Design review of a minibinder against UPF0125 protein HRUBRA_00665

Sequence of the target, UPF0125 protein HRUBRA_00665 from Gammaproteobacteria: MSDGKLIAVEVAYALPERQLIVPLEVTAGTTALEAAQQSGIEQEFPGLVIDAGTHLGVFGQAVPPQQPLKAGDRVEIYRGLKADPKAARKARAEKAKARRAGEDGAEEP

Sequence of the starting binder: DELLDLFPGAQVLDLEEEDDGITITFLSSKALRGPNNRVTELGKGFYLVSRHFTSDDEAFDFLDAANEAFEKQFQ

Computed backbone of the complex, before any changes:
């Protein structure tokens, strides 16, 4: 069996309104996915699901879920894209049209 | 743009439309301190940055670049 060494790692998840970093100790050799799942952080954010398809990083670098961690590593859980760029561009164009129409009909110089 | 050089770590979290522009909130591995940026250190090398753009075009160009860089990391 392993020498039983625990390593100190962190698991982080961030939303605009709430950010959480969970410190935990895991057995040496624990993977990024395993640490993220063992941290309990999934239960702190409704709708967060941590599985093999979850995008994970360590110190801003994408890692595979099976990446073994080192002491001091911080696993960062990334979510899928928040904003659809096409939808955001369309909303911006519609807002610009509404502003021009409002300026022509509602605002005076 | 310096912000593009920091991807892969700059995941965009939110876009907030305001009366005078657009604020984009993203994660960064570097502190990007500047007059239009609000920077919060969450941990070592882990920053929450809110950047205010007065140009809608610049904001959406940044969003497109950030999302593209993020997707490249995971393809």
């Amino acid at each position: 069996m392993s020498d039983g060494k625990l390593i100190a790692v962190e698991v982080a998840y961030a939303l605009p309104e709430r950010q959480l970093i969970v410190p935990l100790e895991v057995t040496a050799g624990t993977t990024a996915l395993e640490a993220a799942q063992q941290s309990g952080i999934e239960q702190e954010f409704p709708g967060l699901v941590i599985d093999a398809g979850t995008h994970l990083g360590v110190f801003g670098q994408a890692v595979p879920p099976q990446q073994p961690l080192k002491a001091g590593d911080r696993v960062e859980i990334y979510r899928g894209l928040k904003a659809d760029p096409k939808a955001a561009r369309k909303a911006r164009a519609e807002k610009a049209k509404a502003r021009r129409a409002g300026e022509d009909g509602a605002e005076e110089p | 743009d310096e912000l593009l050089d920091l991807f892969p770590g700059a995941q965009v979290l939110d876009l907030e439309e305001e009366d005078d522009g657009i604020t984009i909130t993203f994660l960064s591995s570097k502190a990007l301190r500047g007059p239009n940026n609000r920077v919060t250190e969450l941990g070592k090398g882990f920053y929450l940055v809110s950047r205010h753009f007065t140009s809608d075009d610049e904001a959406f160009d940044f969003l497109d670049a950030a999302n593209e860089a993020f997707e490249k990391q995971f393809q």

All structures and binding outcomes here are computed, not measured.

Step 1. P8Q with F46D is predicted to weaken binding, so the starting design remains the baseline. Both are binder loop positions: P8 only grazes target G60, while F46 lies against target A12, I21, R74 and E76. The variant cannot be placed reliably on the target. Putting a charge where a ring covers a partly nonpolar patch is the likelier cause, though P8Q may contribute.

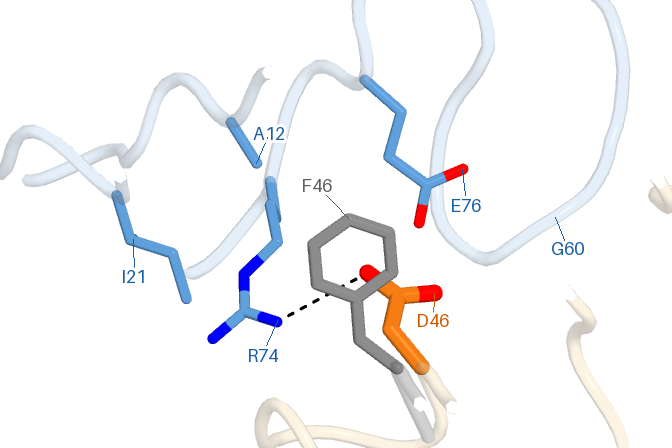
F46D, with the old side chain in gray, the new one in orange and target A12, I21, G60, R74 and E76 in blue. Each close-up shows one of several predicted models, with close polar atoms joined by dashes; some don't hold up in repeat predictions, and the text doesn't count them.

Step 2. In the E17K, E18Q, L63P variant, modelled binding is weaker than in the baseline. On the binder's first strand, K17 loses the salt bridge E17 makes with target K95, while position 18 has no steady contact either way. In the helix, P63 gives up target A83, and binder L13, D56 and F60 also lose contacts. Charge reversal and a proline-distorted helix are both plausible costs.

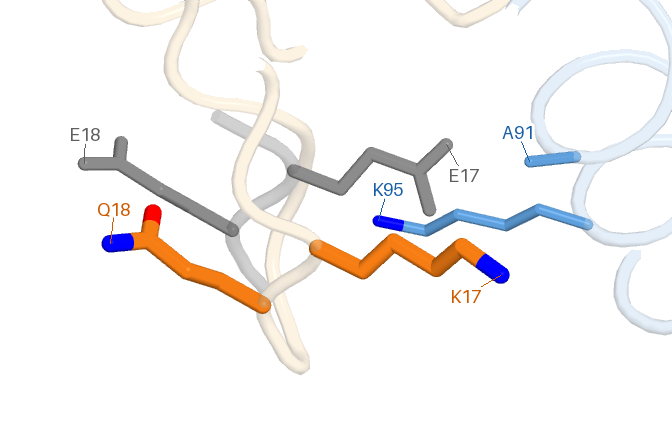
E17K and E18Q, shown with target A91 and K95.

Step 3. The predicted affinity of the K44D, L63I, Q73A variant comes out about even with the baseline, and the mutations are not kept. Binder loop residue 44 hydrogen-bonds to target R74 through its backbone, which may be why the bond survives charge reversal. I63 trades target A83 for P85, A73 retains little contact with target A62, and binder E17 gains a salt bridge to target R92.

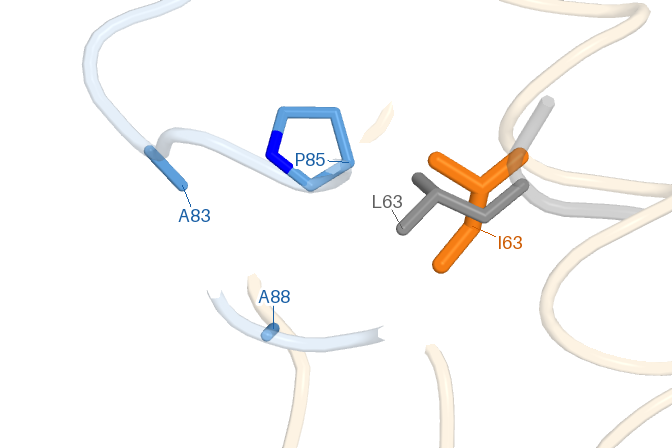
L63I, shown with target A83, P85 and A88.

Step 4. N67Q with Q73M is predicted to bind more strongly than the baseline, and replaces it. In the binder helix, the longer Q67 contacts target P85 instead of L81. M73 stays against target A62, where a nonpolar side chain may suit the alanine methyl group. Binder E17 again gains a salt bridge to target R92. Neither mutation can be credited alone.

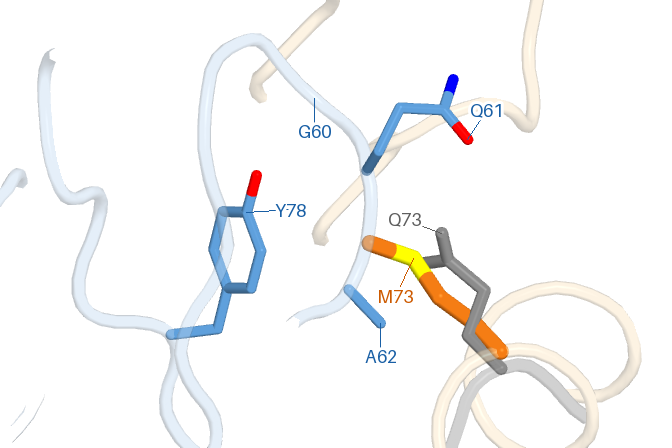
Q73M, shown with target G60, Q61, A62 and Y78.

Step 5. Modelled together, T25V, G45D and D64E appear to enhance binding, and all are carried forward. In the binder helix, E64 keeps the salt bridge to target R89, adds one to K86 and rests against P85, plausibly through glutamate's extra reach. Binder strand position 25 makes no steady contact before or after, and loop position 45 loses its backbone hydrogen bond to target R74.

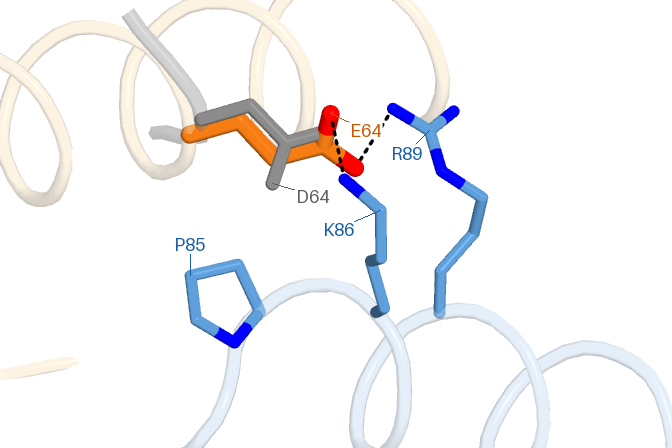
D64E, shown with target P85, K86 and R89.

Step 6. The computed effect of I22V, L42P and F70N is to strengthen binding, making this the new baseline. Strand residue V22 and loop residue P42 keep their respective target partners, R92 and Q19. In the helix, F70 covers target H55, Y78, R79 and G80, whereas N70 merely brushes Y78. Binder G9 and M73 gain contacts with target Y78, perhaps using the freed space, but other contacts disappear, so the gain is not clearly explained.

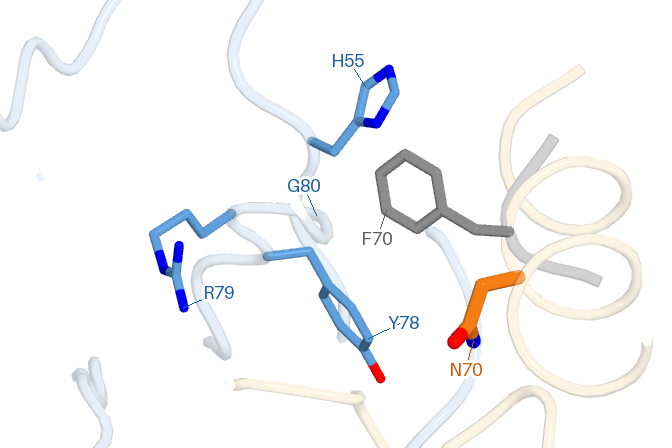
F70N, shown with target H55, Y78, R79 and G80.

Step 7. With G9M, E17W and F60Q, predicted binding is far weaker than in the baseline. M9 loses the binder loop's backbone hydrogen bond to target Y78. W17 exchanges the salt bridge to target R92 for contact with A88 and A91. F60 lies across target A88, R89 and R92, but Q60 hardly reaches R89. Binder Q11 and L13 also lose hydrogen bonds to target R79, suggesting that the disruption spreads.

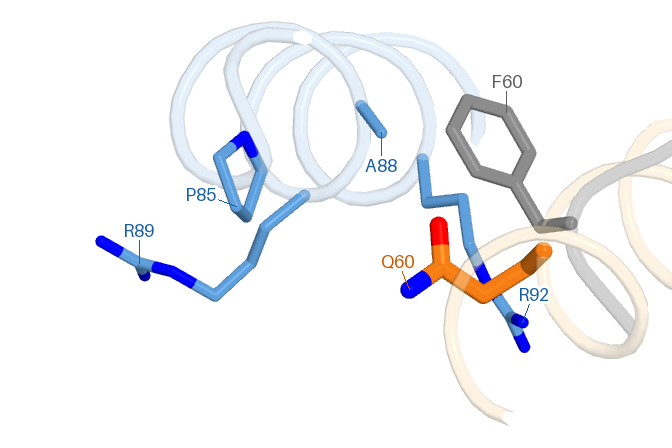
F60Q, shown with target P85, A88, R89 and R92.

Step 8. The expected affinity of the L32G, K44D, F46T variant falls far behind the baseline. No reliable bound arrangement emerges. In the baseline, binder loop residue L32 has no steady target contact, K44 bonds to target R74 through its backbone, and F46 covers target A12, Q19 and I21. Since K44D is tolerated in step 3, suspicion falls on the lost ring, although glycine could also loosen the fold.

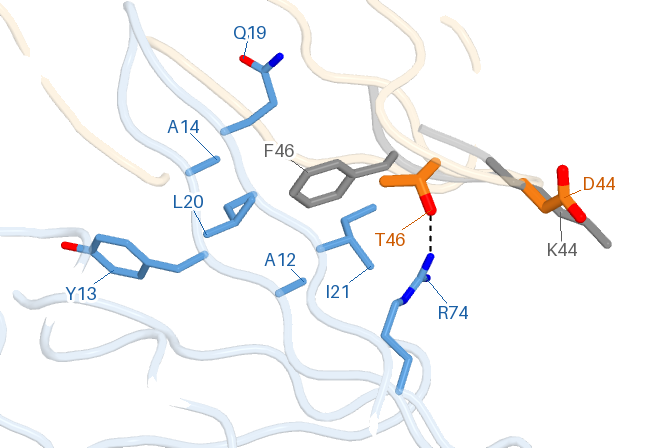
F46T and K44D, with target residues including A12, Q19, I21 and R74.

Step 9. V22I, F46M and M73Q, compared with the baseline, give weaker predicted binding. I22 still meets target R92. M46 keeps target I21 but loses A12 and Q19, so a flexible chain seems an incomplete substitute for the ring. Q73 touches target A62 and hydrogen-bonds to its backbone, yet lacks methionine's contacts with G60, Q61 and Y78.

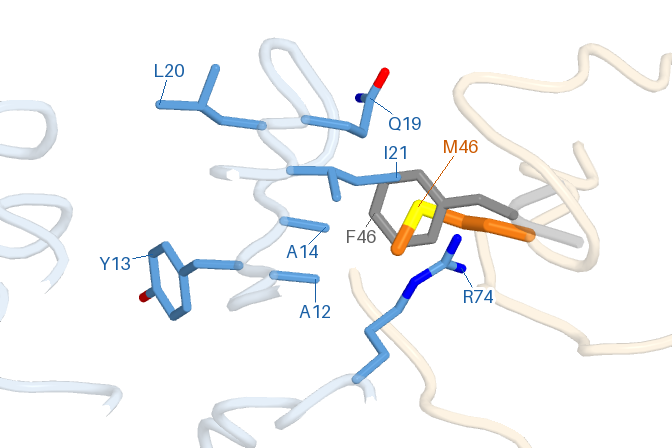
F46M, with target residues including A12, Q19 and I21.

Step 10. F46W with L48F appears in the model to impair binding greatly. W46 touches more of the target than F46, keeping A12 and I21, dropping Q19 and adding Y13, A14 and R74. On the binder's fourth strand, F48 meets target Q19 as leucine does. The contacts do not explain the loss, though two enlarged side chains may crowd one patch.

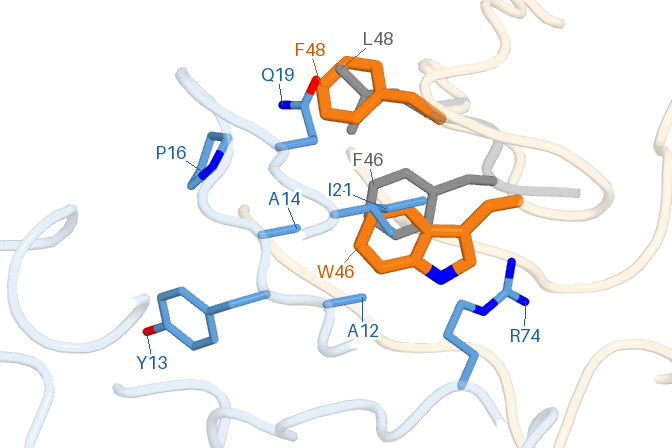
F46W and L48F, with target residues including A12, Y13, A14, Q19, I21 and R74.

Step 11. N37T, S55D and M73R are predicted to weaken binding sharply. Binder positions 37, in a strand, and 55, in a loop, have no steady target contact in either form. R73 keeps only target A62 of methionine's partners, and neighboring binder F74 loses target L56. A long, charged side chain may fit poorly here, though indirect effects of the other mutations remain possible.

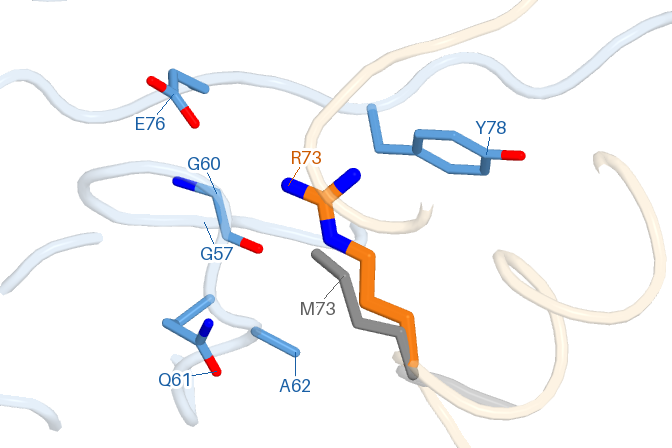
M73R, with target residues including G60, Q61, A62 and Y78.

Step 12. In the L15S, E64Q variant, computed binding is much weaker than in the baseline. Binder strand position 15 only skims the target either way. Q64 stays against target P85, but loses K86 and has a hydrogen bond to R89 in place of a salt bridge. Binder D57 also loses its bridge to target R89, suggesting that charge pairing matters along this basic helix.

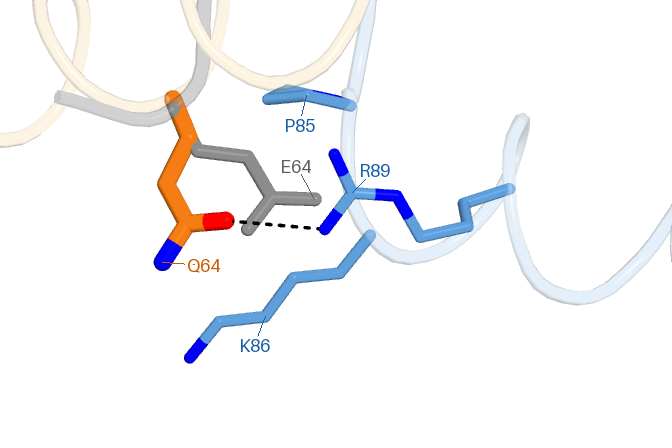
E64Q, shown with target P85, K86 and R89.

Step 13. The modelled affinity of the D14S, E18L, L63Y variant comes out far behind the baseline. S14 swaps contact with target P16 for a hydrogen bond to R79, and L18 preserves a backbone bond to target R92. Y63 keeps target L81 and P85 while adding packing and a hydrogen bond at K82. Binder G9 loses its bond to target Y78, but the contacts do little to explain so large a drop.

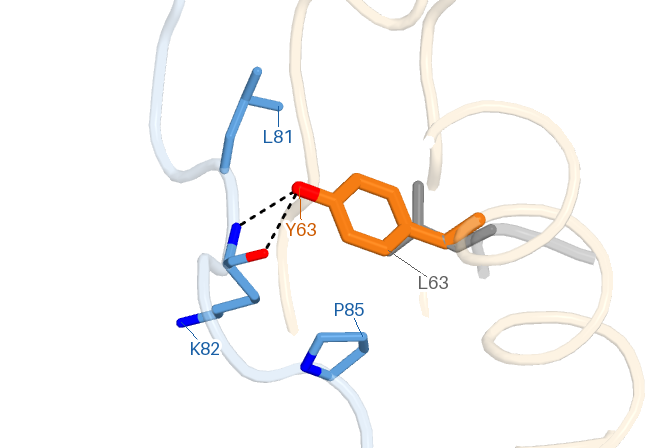
L63Y, with the old binder laid onto the new pose beside target L81, K82 and P85.

Step 14. Against the baseline, Q11F, D45Y and F74T give far weaker predicted binding. The variant has no dependable placement, leaving only the old contacts to interpret. Binder strand residue Q11 rests on target Y78 and hydrogen-bonds to the R79 backbone, a bond phenylalanine's side chain cannot make. D45 scarcely meets target R74. Helix residue F74 spans target H55, L56, A62 and Y78, probably too broad a surface for threonine.

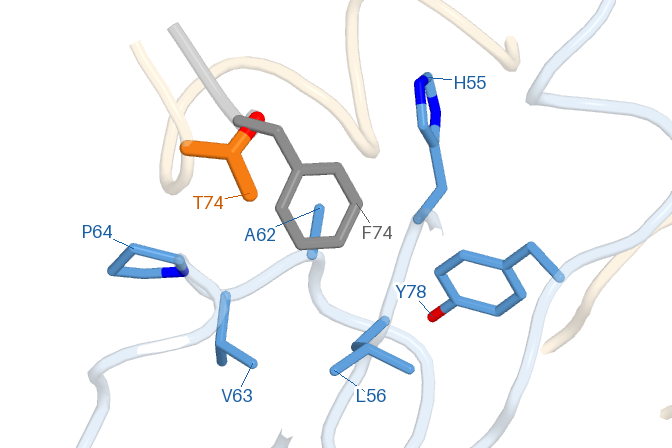
F74T, with target residues including H55, L56, A62 and Y78.

Step 15. When D14W, G21D and F74L are modelled, they appear to impair binding severely. Again the complex is too uncertain to read. In the baseline, D14 lies against target P16, and G21, on the second strand, makes a backbone hydrogen bond to target R92. Added bulk could disturb either site, and leucine may underfill the space F74 occupies.

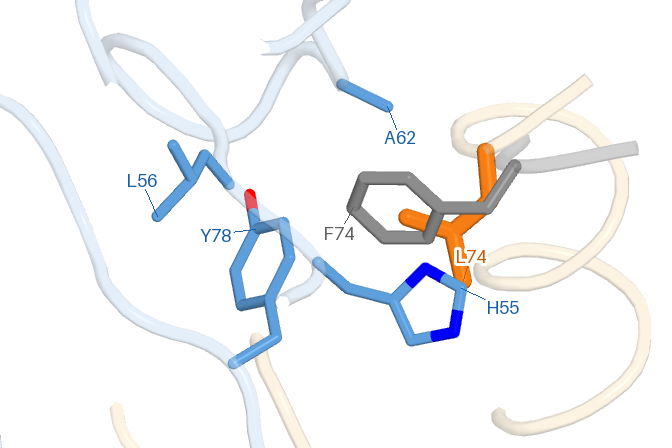
F74L, shown with target H55, L56, A62 and Y78.

Step 16. The predicted effect of D56E with Q67N is to weaken binding greatly. In the baseline's helix, D56 contacts target R92 and forms a salt bridge with it, while Q67 meets target P85. Each mutation changes length by just one methylene, yet no trustworthy bound structure results. Reach may therefore matter at one or both positions.

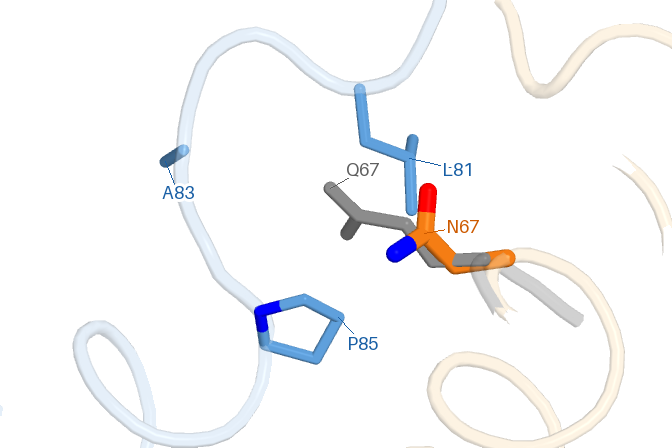
Q67N, shown with target L81, A83 and P85.

The best design overall is the baseline set in step 6, carrying I22V, T25V, L42P, G45D, D64E, N67Q, F70N and Q73M. It is predicted to bind far better than the starting design, and its interface is modelled with confidence.

Final sequence: DELLDLFPGAQVLDLEEEDDGVTIVFLSSKALRGPNNRVTEPGKDFYLVSRHFTSDDEAFDFLEAAQEANEKMFQ

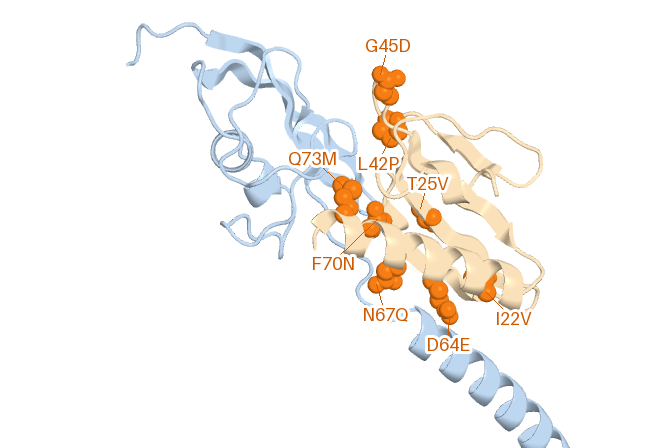
The final complex, with the target in pale blue, the binder in pale orange and side chains that differ from the start as orange spheres.

The predictions favor a binder that meets the target's basic helix with acids and its less polar patches with well-sized hydrophobic groups, although grouped mutations make each single-site preference an inference. Binder E17 and D56 pair with target R92, and binder D57, D61 and E64 with target R89. Beside them, binder F60 supplies a ring against target A88, R89 and R92, while binder L63 and Q67 cover target P85.

Elsewhere, the favored binder residues are phenylalanine at 46, against target A12, Q19 and I21, and methionine at 73 with phenylalanine at 74, around target A62 and Y78. Binder G9, Q11 and L13 hold target Y78 and R79 through hydrogen bonds involving backbone atoms. Binder position 70 needs no ring.

On the binder, the predictions argue against removing the acids at 17 and 64, shrinking the rings at 60 and 74, placing proline or tyrosine at 63, or making 73 polar or charged. At 46, every replacement tried, including the larger tryptophan, comes with weaker predicted binding, so phenylalanine is the side chain to keep.